# Substitutions in a minibinder against a bacterial SCP orthologue domain

The starting design is a 63-residue minibinder that lays two helices against a bacterial SCP orthologue domain-containing protein from Actinomycetes. All structures and binding effects here are model predictions, not experimental findings.

Target sequence: MFKPSPKVVAALRGRIDDASLDAELARKRPDLTSLLLRVARDEDGDLGRELTAAVCRAGCALLGERHPGASIEVRVPPFAAVQIGFGSGPRHTRGTPPNVVEFEPQTFIDLAVGRTAWAAAPKRASGVHADEAEAAFPLT

Starting binder: MTDLEYAESHLKELLRMIKDGDASTDELKYMFDMVMSYLDPNKSKLSKKQKKLIKEVEKELKR

Predicted structure:
Amino acid sequence: MFKPSPKVVAALRGRIDDASLDAELARKRPDLTSLLLRVARDEDGDLGRELTAAVCRAGCALLGERHPGASIEVRVPPFAAVQIGFGSGPRHTRGTPPNVVEFEPQTFIDLAVGRTAWAAAPKRASGVHADEAEAAFPLT
Amino acid sequence: MTDLEYAESHLKELLRMIKDGDASTDELKYMFDMVMSYLDPNKSKLSKKQKKLIKEVEKELKR
């Protein structure tokens, strides 16, 4: 997430130390990704809608940054989606990606912070290479 | 849930984000394109409500 949302910042203030949040917000290009993942890892419970959405969006953006490509689409409706890649060769199809994996928001967060293993995570997968996305988790 | 139901849920969230200014234009367009990929194999099954929602998001993204 490139633009800190006032709602997300307000939601973080009750959950992390103000010094850490203020230091990040004072940077030239603030990026809440690390703070969001830390809160999600440290608080095994309901983060509320604002933080759940923010963690899903930040996590998907991090996946795309770490694994640029278009061979697998990771979907976290209604909040986020990203295309990623893990190899060489052609990875695109017209209109629809060849491999898709879809998670509920809380499942995605649990994978991202290492609370659940890929095999145990409920997911909807399509395409013979969708499970290659396992290598991207956890994000922390 | 069906791809249409998930896509509708995503479109509603996108419209909220546009109106609240919660994300950059590039992020919103990327998300819209992803949502439209959910709809591609099912476009003949879209309801009038869903078609209106798509058009509203498209209009807001062009502003």
């Amino acid at each position: 997430m490139f633009k800190p949302s006032p709602k997300v910042v307000a939601a973080l203030r009750g959950r992390i130390d103000d010094a850490s949040l203020d230091a990040e917000l004072a940077r030239k290009r603030p990026d809440l990704t690390s703070l969001l993942l830390r809160v999600a890892r440290d608080e095994d419970g309901d983060l509320g809608r604002e933080l759940t959405a923010a963690v899903c969006r930040a996590g998907c953006a991090l996946l795309g940054e770490r694994h640029p490509g278009a061979s697998i689409e990771v979907r976290v409706p209604p909040f986020a989606a990203v295309q990623i890649g893990f190899g060489s060769g052609p990875r695109h199809t017209r209109g629809t990606p060849p491999n898709v994996v879809e998670f509920e928001p809380q499942t995605f967060i649990d994978l991202a912070v290492g609370r659940t293993a890929w095999a145990a995570a409920p997911k909807r997968a399509s395409g013979v290479h969708a499970d290659e996305a396992e290598a991207a988790f956890p994000l922390t | 849930m069906t791809d249409l139901e998930y896509a509708e849920s995503h479109l509603k969230e996108l419209l909220r984000m546009i109106k609240d200014g919660d994300a950059s234009t590039d992020e919103l367009k990327y998300m819209f394109d992803m949502v439209m990929s959910y709809l591609d194999p099912n476009k003949s099954k879209l309801s009038k409500k869903q078609k209106k929602l798509i058009k509203e998001v498209e209009k807001e993204l062009k502003r």

On binder helix 1, Y6, H10 and E13 cover the target's P77–A80 stretch. E13 also forms a salt bridge with target R49, and M17 rests against target R57. On helix 2, Y30, M31 and M34 lie along the target's A80–Q83 strand, while Y38 meets target R75. Below, residues belong to the binder unless labelled as the target's.

## 1. M17K

If M17K is made, binding is predicted to be poorer than for the starting design. M17 lies against target R57, and with lysine there the binder has no reliable placement. Repulsion between the two positive side chains is a plausible cause. The starting design remains the current lead.

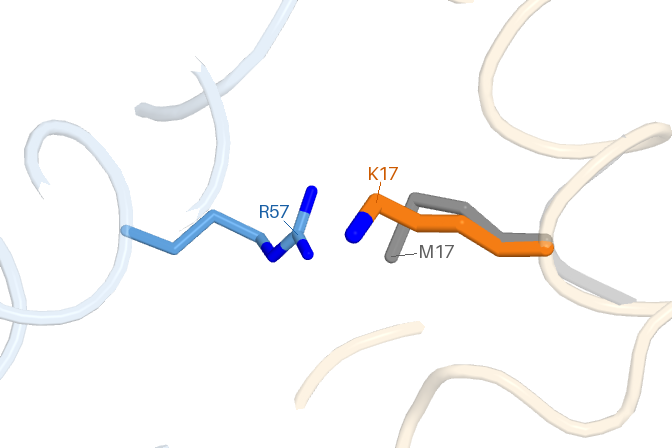
M17K overlaid on the earlier pose near target R57, with the old side chain gray, the new one orange and target residues blue. Here and below, any dashes link polar atoms that lie close in one sampled model; the description keeps to bonds found in a majority of the models.

## 2. Y6M, H10I, E13S

If the binder takes on Y6M, H10I and E13S, its engagement is expected to be impaired. All three original residues contact the target's P77–A80 stretch, and serine cannot reproduce the E13 salt bridge to target R49. No dependable pose emerges to separate their effects, and the set is dropped.

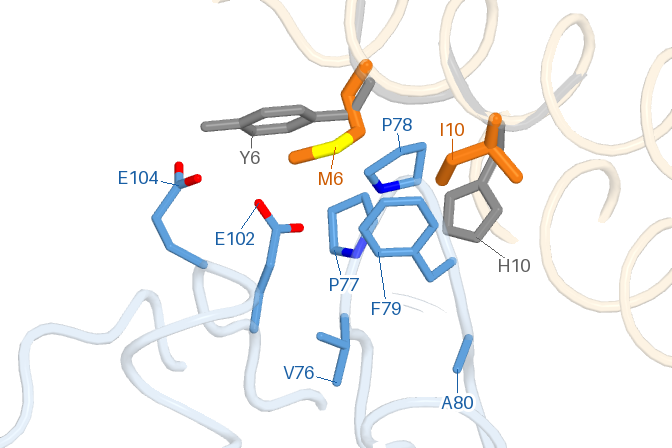
H10I and Y6M overlaid on the earlier pose beside target V76–A80 and E102.

## 3. S9A, D22H, S37D

The variant with S9A, D22H and S37D is predicted to associate more readily than the current lead. The original residues only graze the target. Now A9 sits against target P78, H22 reaches from its loop to target P6 and K7, and the D37 backbone hydrogen-bonds to that of target G95. Elsewhere, D40 gains a salt bridge with target R94. Closer contact around the rim probably helps, though no single substitution can be credited. All three carry forward.

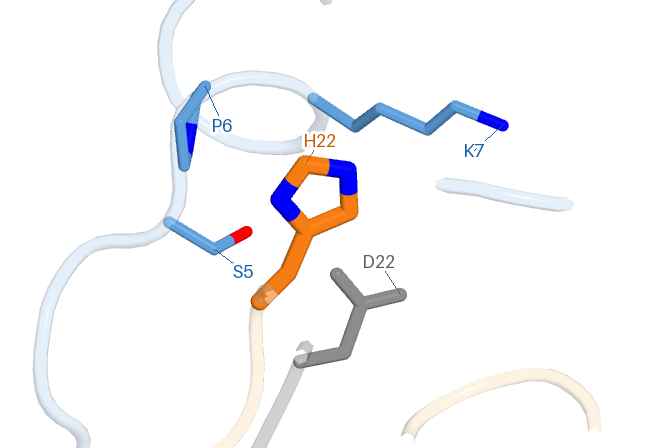
D22H beside target S5, P6 and K7.

## 4. Y6I, E13D, Y38F

If Y6I, E13D and Y38F are made, predicted binding is far poorer. In the current lead, Y6 hydrogen-bonds to target E73, E13 pairs with target R49, and Y38 touches target T96. Isoleucine lacks the hydroxyl of Y6, and aspartate keeps the charge of E13 with less reach. Either could matter, but the variant cannot be placed reliably and is dropped.

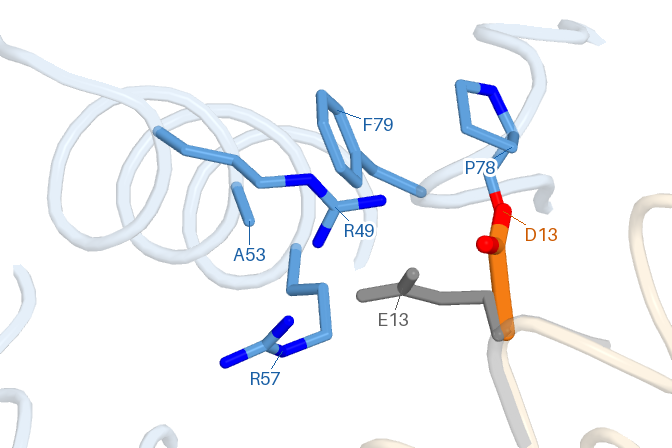
E13D overlaid on the earlier pose near target R49, P78 and F79.

## 5. E13S

If the binder takes on E13S alone, its modelled engagement is severely impaired, with no trustworthy pose. Glutamate does two jobs here: its carboxylate pairs with target R49, and its side chain lies against target P78 and F79. Short, neutral serine presumably does neither well. E13 stays.

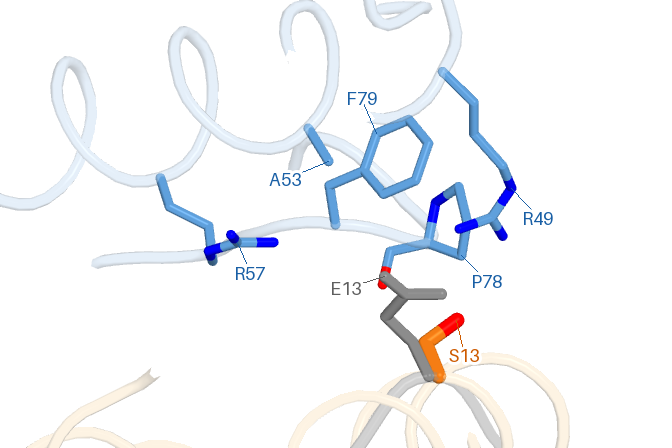
E13S overlaid on the earlier pose near target R49, P78 and F79.

## 6. E13N, R16I, D37A, Y38G

The variant with E13N, R16I, D37A and Y38G is predicted to associate far less readily than the current lead. E13 and R16 both contact target R49, while D37 and Y38 meet target G95 and T96. No clear pose remains after the changes. Losing the E13 charge is one suspect, and glycine may also loosen helix 2. None is kept.

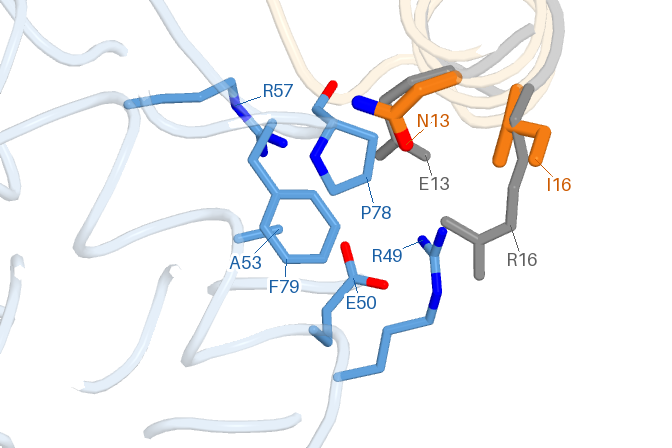
E13N and R16I overlaid on the earlier pose near target R49, E50 and F79.

## 7. Y38H

If Y38H is made, binding is expected to be comparable. Tyrosine rests on target T96, whereas histidine hydrogen-bonds to target E73 and R75 and touches target P97. The new contacts bring no clear gain, perhaps because surface hydrogen bonds largely replace bonds to water. The current lead keeps Y38.

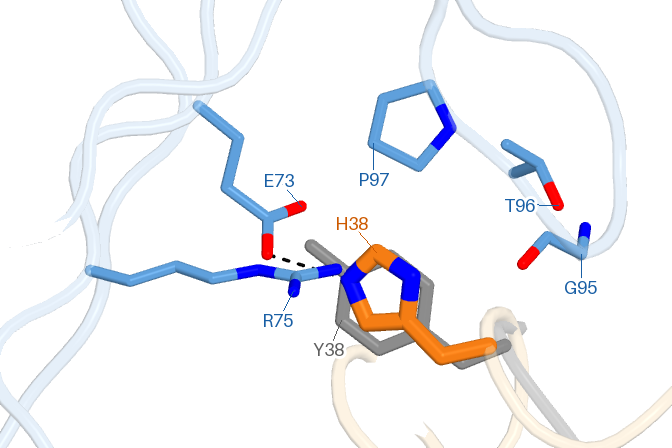
Y38H among target E73, R75, T96 and P97.

## 8. Y6D, R16A, Y30V, Y38D

If the binder takes on Y6D, R16A, Y30V and Y38D, its predicted engagement is greatly impaired. Large side chains that cover target R75 and P77 (Y6), R49 (R16), V82 (Y30) and T96 (Y38) all become smaller. Lost packing is a reasonable guess, although there is no reliable pose to check. The set is dropped.

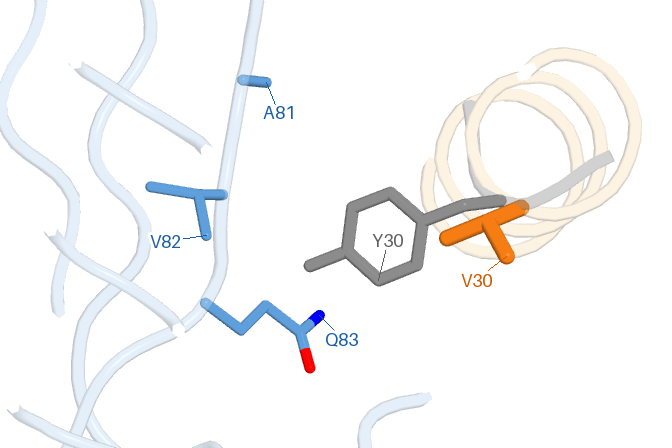
Y30V overlaid on the earlier pose beside target A81, V82 and Q83.

## 9. R16L, D20E, E27D, M34V

The variant with R16L, D20E, E27D and M34V is computed to associate much less readily, and its placement is uncertain. In the current lead, D20 and E27 form salt bridges with target K7 and R57, R16 touches target R49, and M34 lies across target A81 and V82. Changing an acid's length can misalign a salt bridge, and valine is shorter and less suited to a helix than methionine. Any of this may contribute, and nothing is kept.

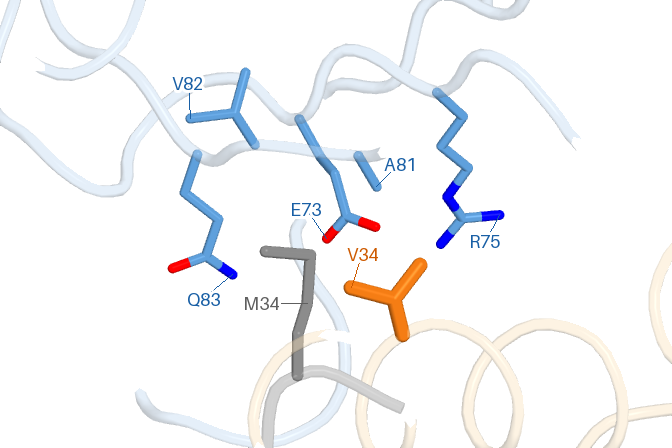
M34V near target E73, A81 and V82.

## 10. E13N

If E13N is made alone, binding is predicted to be far poorer, with no dependable pose. Asparagine can hydrogen-bond, but it cannot form the salt bridge to target R49 and has less reach toward target P78 and F79. Together with E13S, this suggests that polarity alone is insufficient here. E13 stays.

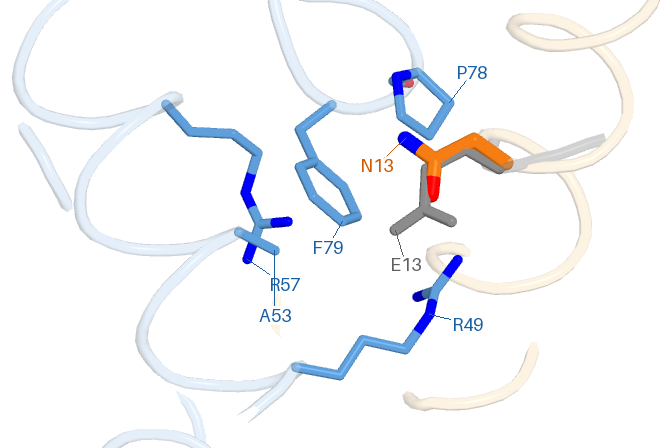
E13N overlaid on the earlier pose near target R49, P78 and F79.

## 11. Y6F, A9H, E27Q

If the binder takes on Y6F, A9H and E27Q, its engagement is expected to be impaired. The set removes the hydroxyl that bonds to target E73, adds bulk beside target P78, and neutralizes the partner of target R57. With no reliable structure, the cause stays unresolved. The current lead is unchanged.

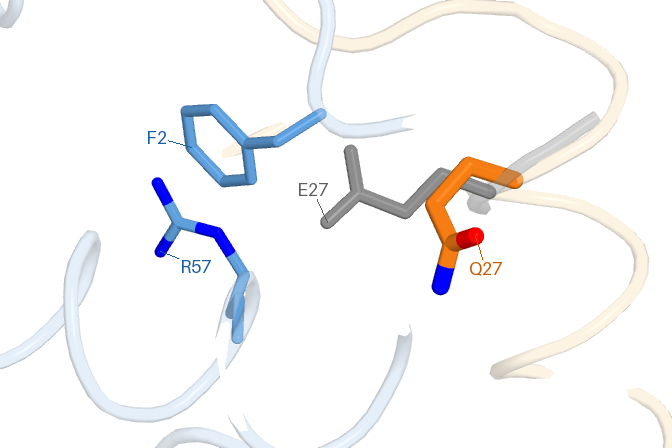
E27Q overlaid on the earlier pose near target F2 and R57.

## 12. H10I, M31Q, V35A, K45Q

The variant with H10I, M31Q, V35A and K45Q is predicted to associate more readily than the current lead. I10 gives up histidine's hydrogen bond to the target P78 backbone but still touches target P78 and A80. Q31 keeps methionine's contact with target A80 and adds a hydrogen bond to the target A81 backbone. Positions 35 and 45 make no lasting target contact before or after, and D40 loses its packing against target R94.

Nonpolar isoleucine plausibly suits the proline and alanine surface, while glutamine can satisfy exposed backbone groups. Their effects are not isolated, and all four substitutions carry forward.

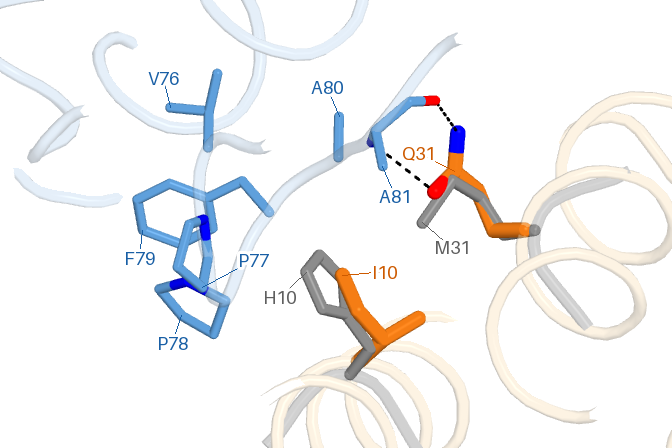
H10I and M31Q along target V76–A81.

## 13. E13N, M17F, D20E, Y30I

If E13N, M17F, D20E and Y30I are made, modelled binding is poorer. The binder adopts a different pose. N13 bonds to the target A81 backbone, F17 meets target V82, E20 touches target M1, and I30 sits on target A70. These contacts apparently fail to make up for the old ones, including the salt bridges to target R49 and K7. The set is dropped.

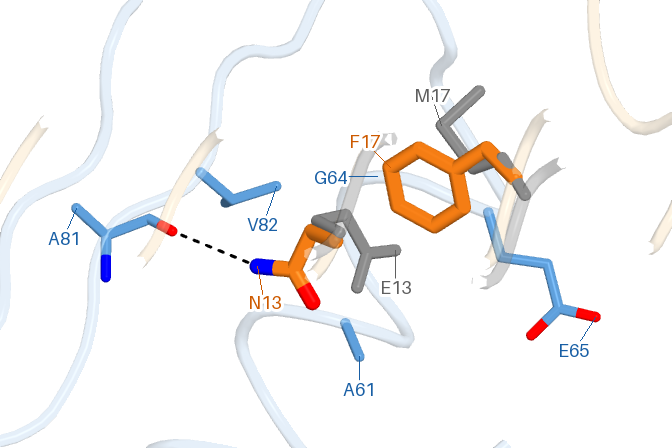
E13N and M17F near target A81 and V82, with the old binder overlaid on the new pose.

## 14. Y30L

If the binder takes on Y30L, its predicted engagement is impaired. Tyrosine lies against target V82 and hydrogen-bonds to the target Q83 backbone, whereas leucine makes no consistent contact. It probably lacks the reach, and it has no hydroxyl to offer. Y30 stays.

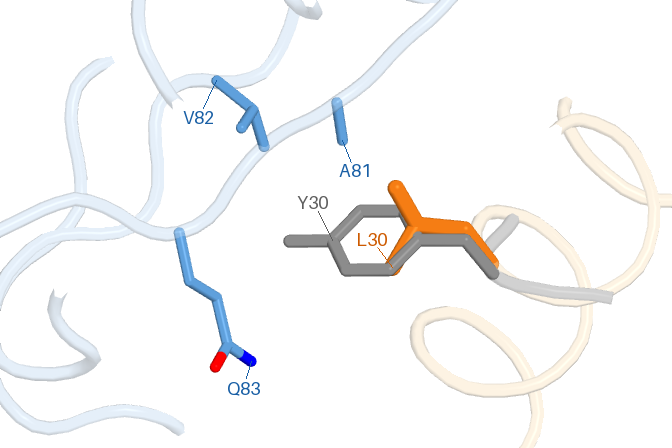
Y30L beside target A81, V82 and Q83.

## 15. A9G, R16S, M17F, Y30F

The variant with A9G, R16S, M17F and Y30F is expected to associate far less readily, and has no clear pose. It removes the methyl group against target P78, the salt bridge R16 now makes with target E50, and the hydroxyl directed at target Q83. It also puts a rigid ring beside target R57. The cost may be shared, and none is kept.

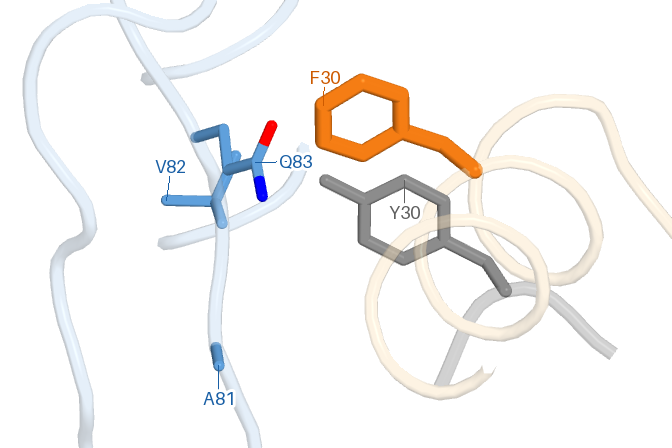
Y30F beside target A81, V82 and Q83.

## 16. I10V, R16E, E27S

If I10V, R16E and E27S are made, binding is predicted to be far poorer. Valine offers less surface to target P78 and A80, and serine forfeits the salt bridge with target R57. Reversing the R16 charge might suit target K7 and R49, but it sets an acid near target E50. These explanations are tentative because the placement is unreliable. The current lead stands.

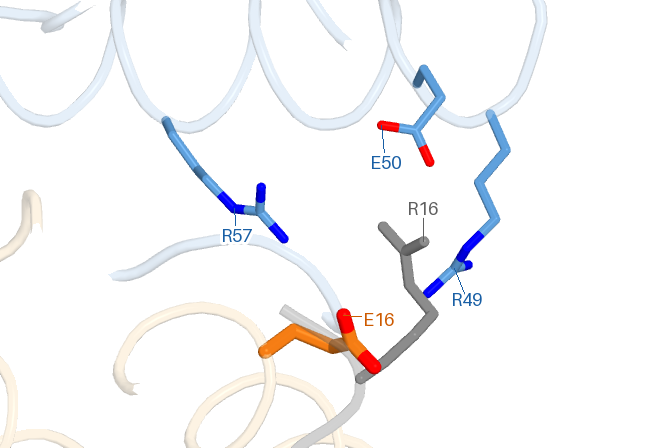
R16E near target R49, E50 and R57.

## 17. Y6M

If the binder takes on Y6M alone, its modelled engagement is enhanced. Tyrosine bonds to target E73 and touches target R75 and A81, while methionine settles against target R75 and P77. The pose shifts, bringing binder M1 to target R75 and E102, and Y30 to target R57, as A9 and I10 lose their packing.

A flexible nonpolar side chain may let the helix reseat, though these mixed changes do not fully explain the gain. Y6M carries forward. Like H10I, it appeared in variant 2, which points toward E13S as the likely problem there.

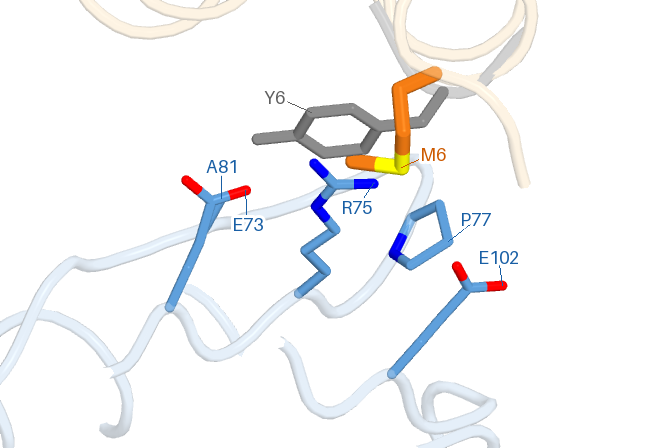
Y6M among target E73, R75, P77 and A81.

## 18. E27Q

The E27Q variant is predicted to associate more readily than the current lead. By now E27 no longer pairs with target R57 and only brushes target S5 and V8. Q27 is similarly marginal near target R57 and A61, so its own contacts do not explain the result.

The benefit may come from another shift in pose: E13 gains a salt bridge with target R57, and M6 and I10 meet target P78, while binder M1 loses contacts. E27Q is kept. Its setting differs from variant 11, where it came with other substitutions and removed an existing salt bridge.

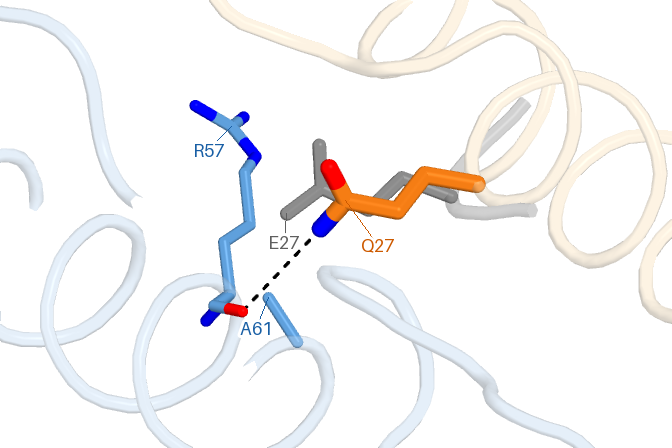
E27Q near target R57 and A61, with the old binder overlaid on the new pose.

## The final design and the target's preferences

Variant 18 is the best overall, with far better predicted binding than the start and a confidently modelled interface. It carries Y6M, S9A, H10I, D22H, E27Q, M31Q, V35A, S37D and K45Q.

Final binder: MTDLEMAEAILKELLRMIKDGHASTDQLKYQFDMAMDYLDPNKSQLSKKQKKLIKEVEKELKR

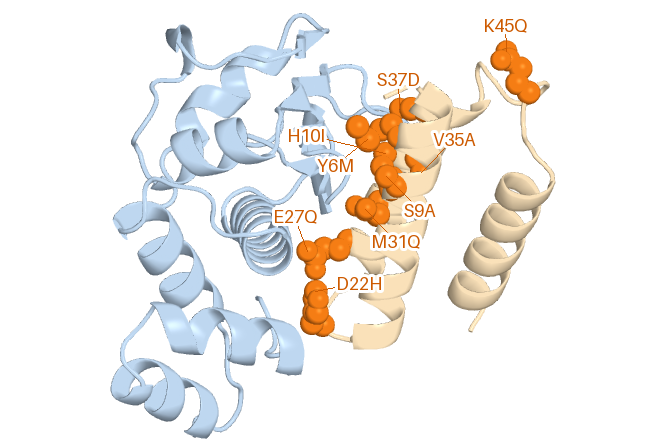
The whole final complex, with the target pale blue, the binder pale orange and side chains that differ from the start as orange spheres.

The predictions most clearly favor glutamate at position 13, where it bridges target R49 and R57 and lies against target P78 and F79. Around it they favor nonpolar side chains, with M6 and I10 on target P77 and P78, and M17 against target R57.

On helix 2, they favor tyrosine at 30 along target A81–Q83. The favored design also has Q31 bonding to the backbone of target P78 and A80, and a long, flexible M34 spanning target R75, P77, A80 and A81. At the rim, D37 pairs with target R75, H22 touches target F2, K3 and R57, and Y38 bonds to target E102, though histidine was tolerated at 38 in an earlier lead.

The predictions argue against short neutral residues at 13, lysine at 17 and leucine at 30. Every variant that replaces R16 also fares much worse in the models, but always alongside other substitutions, so keeping it is a precaution.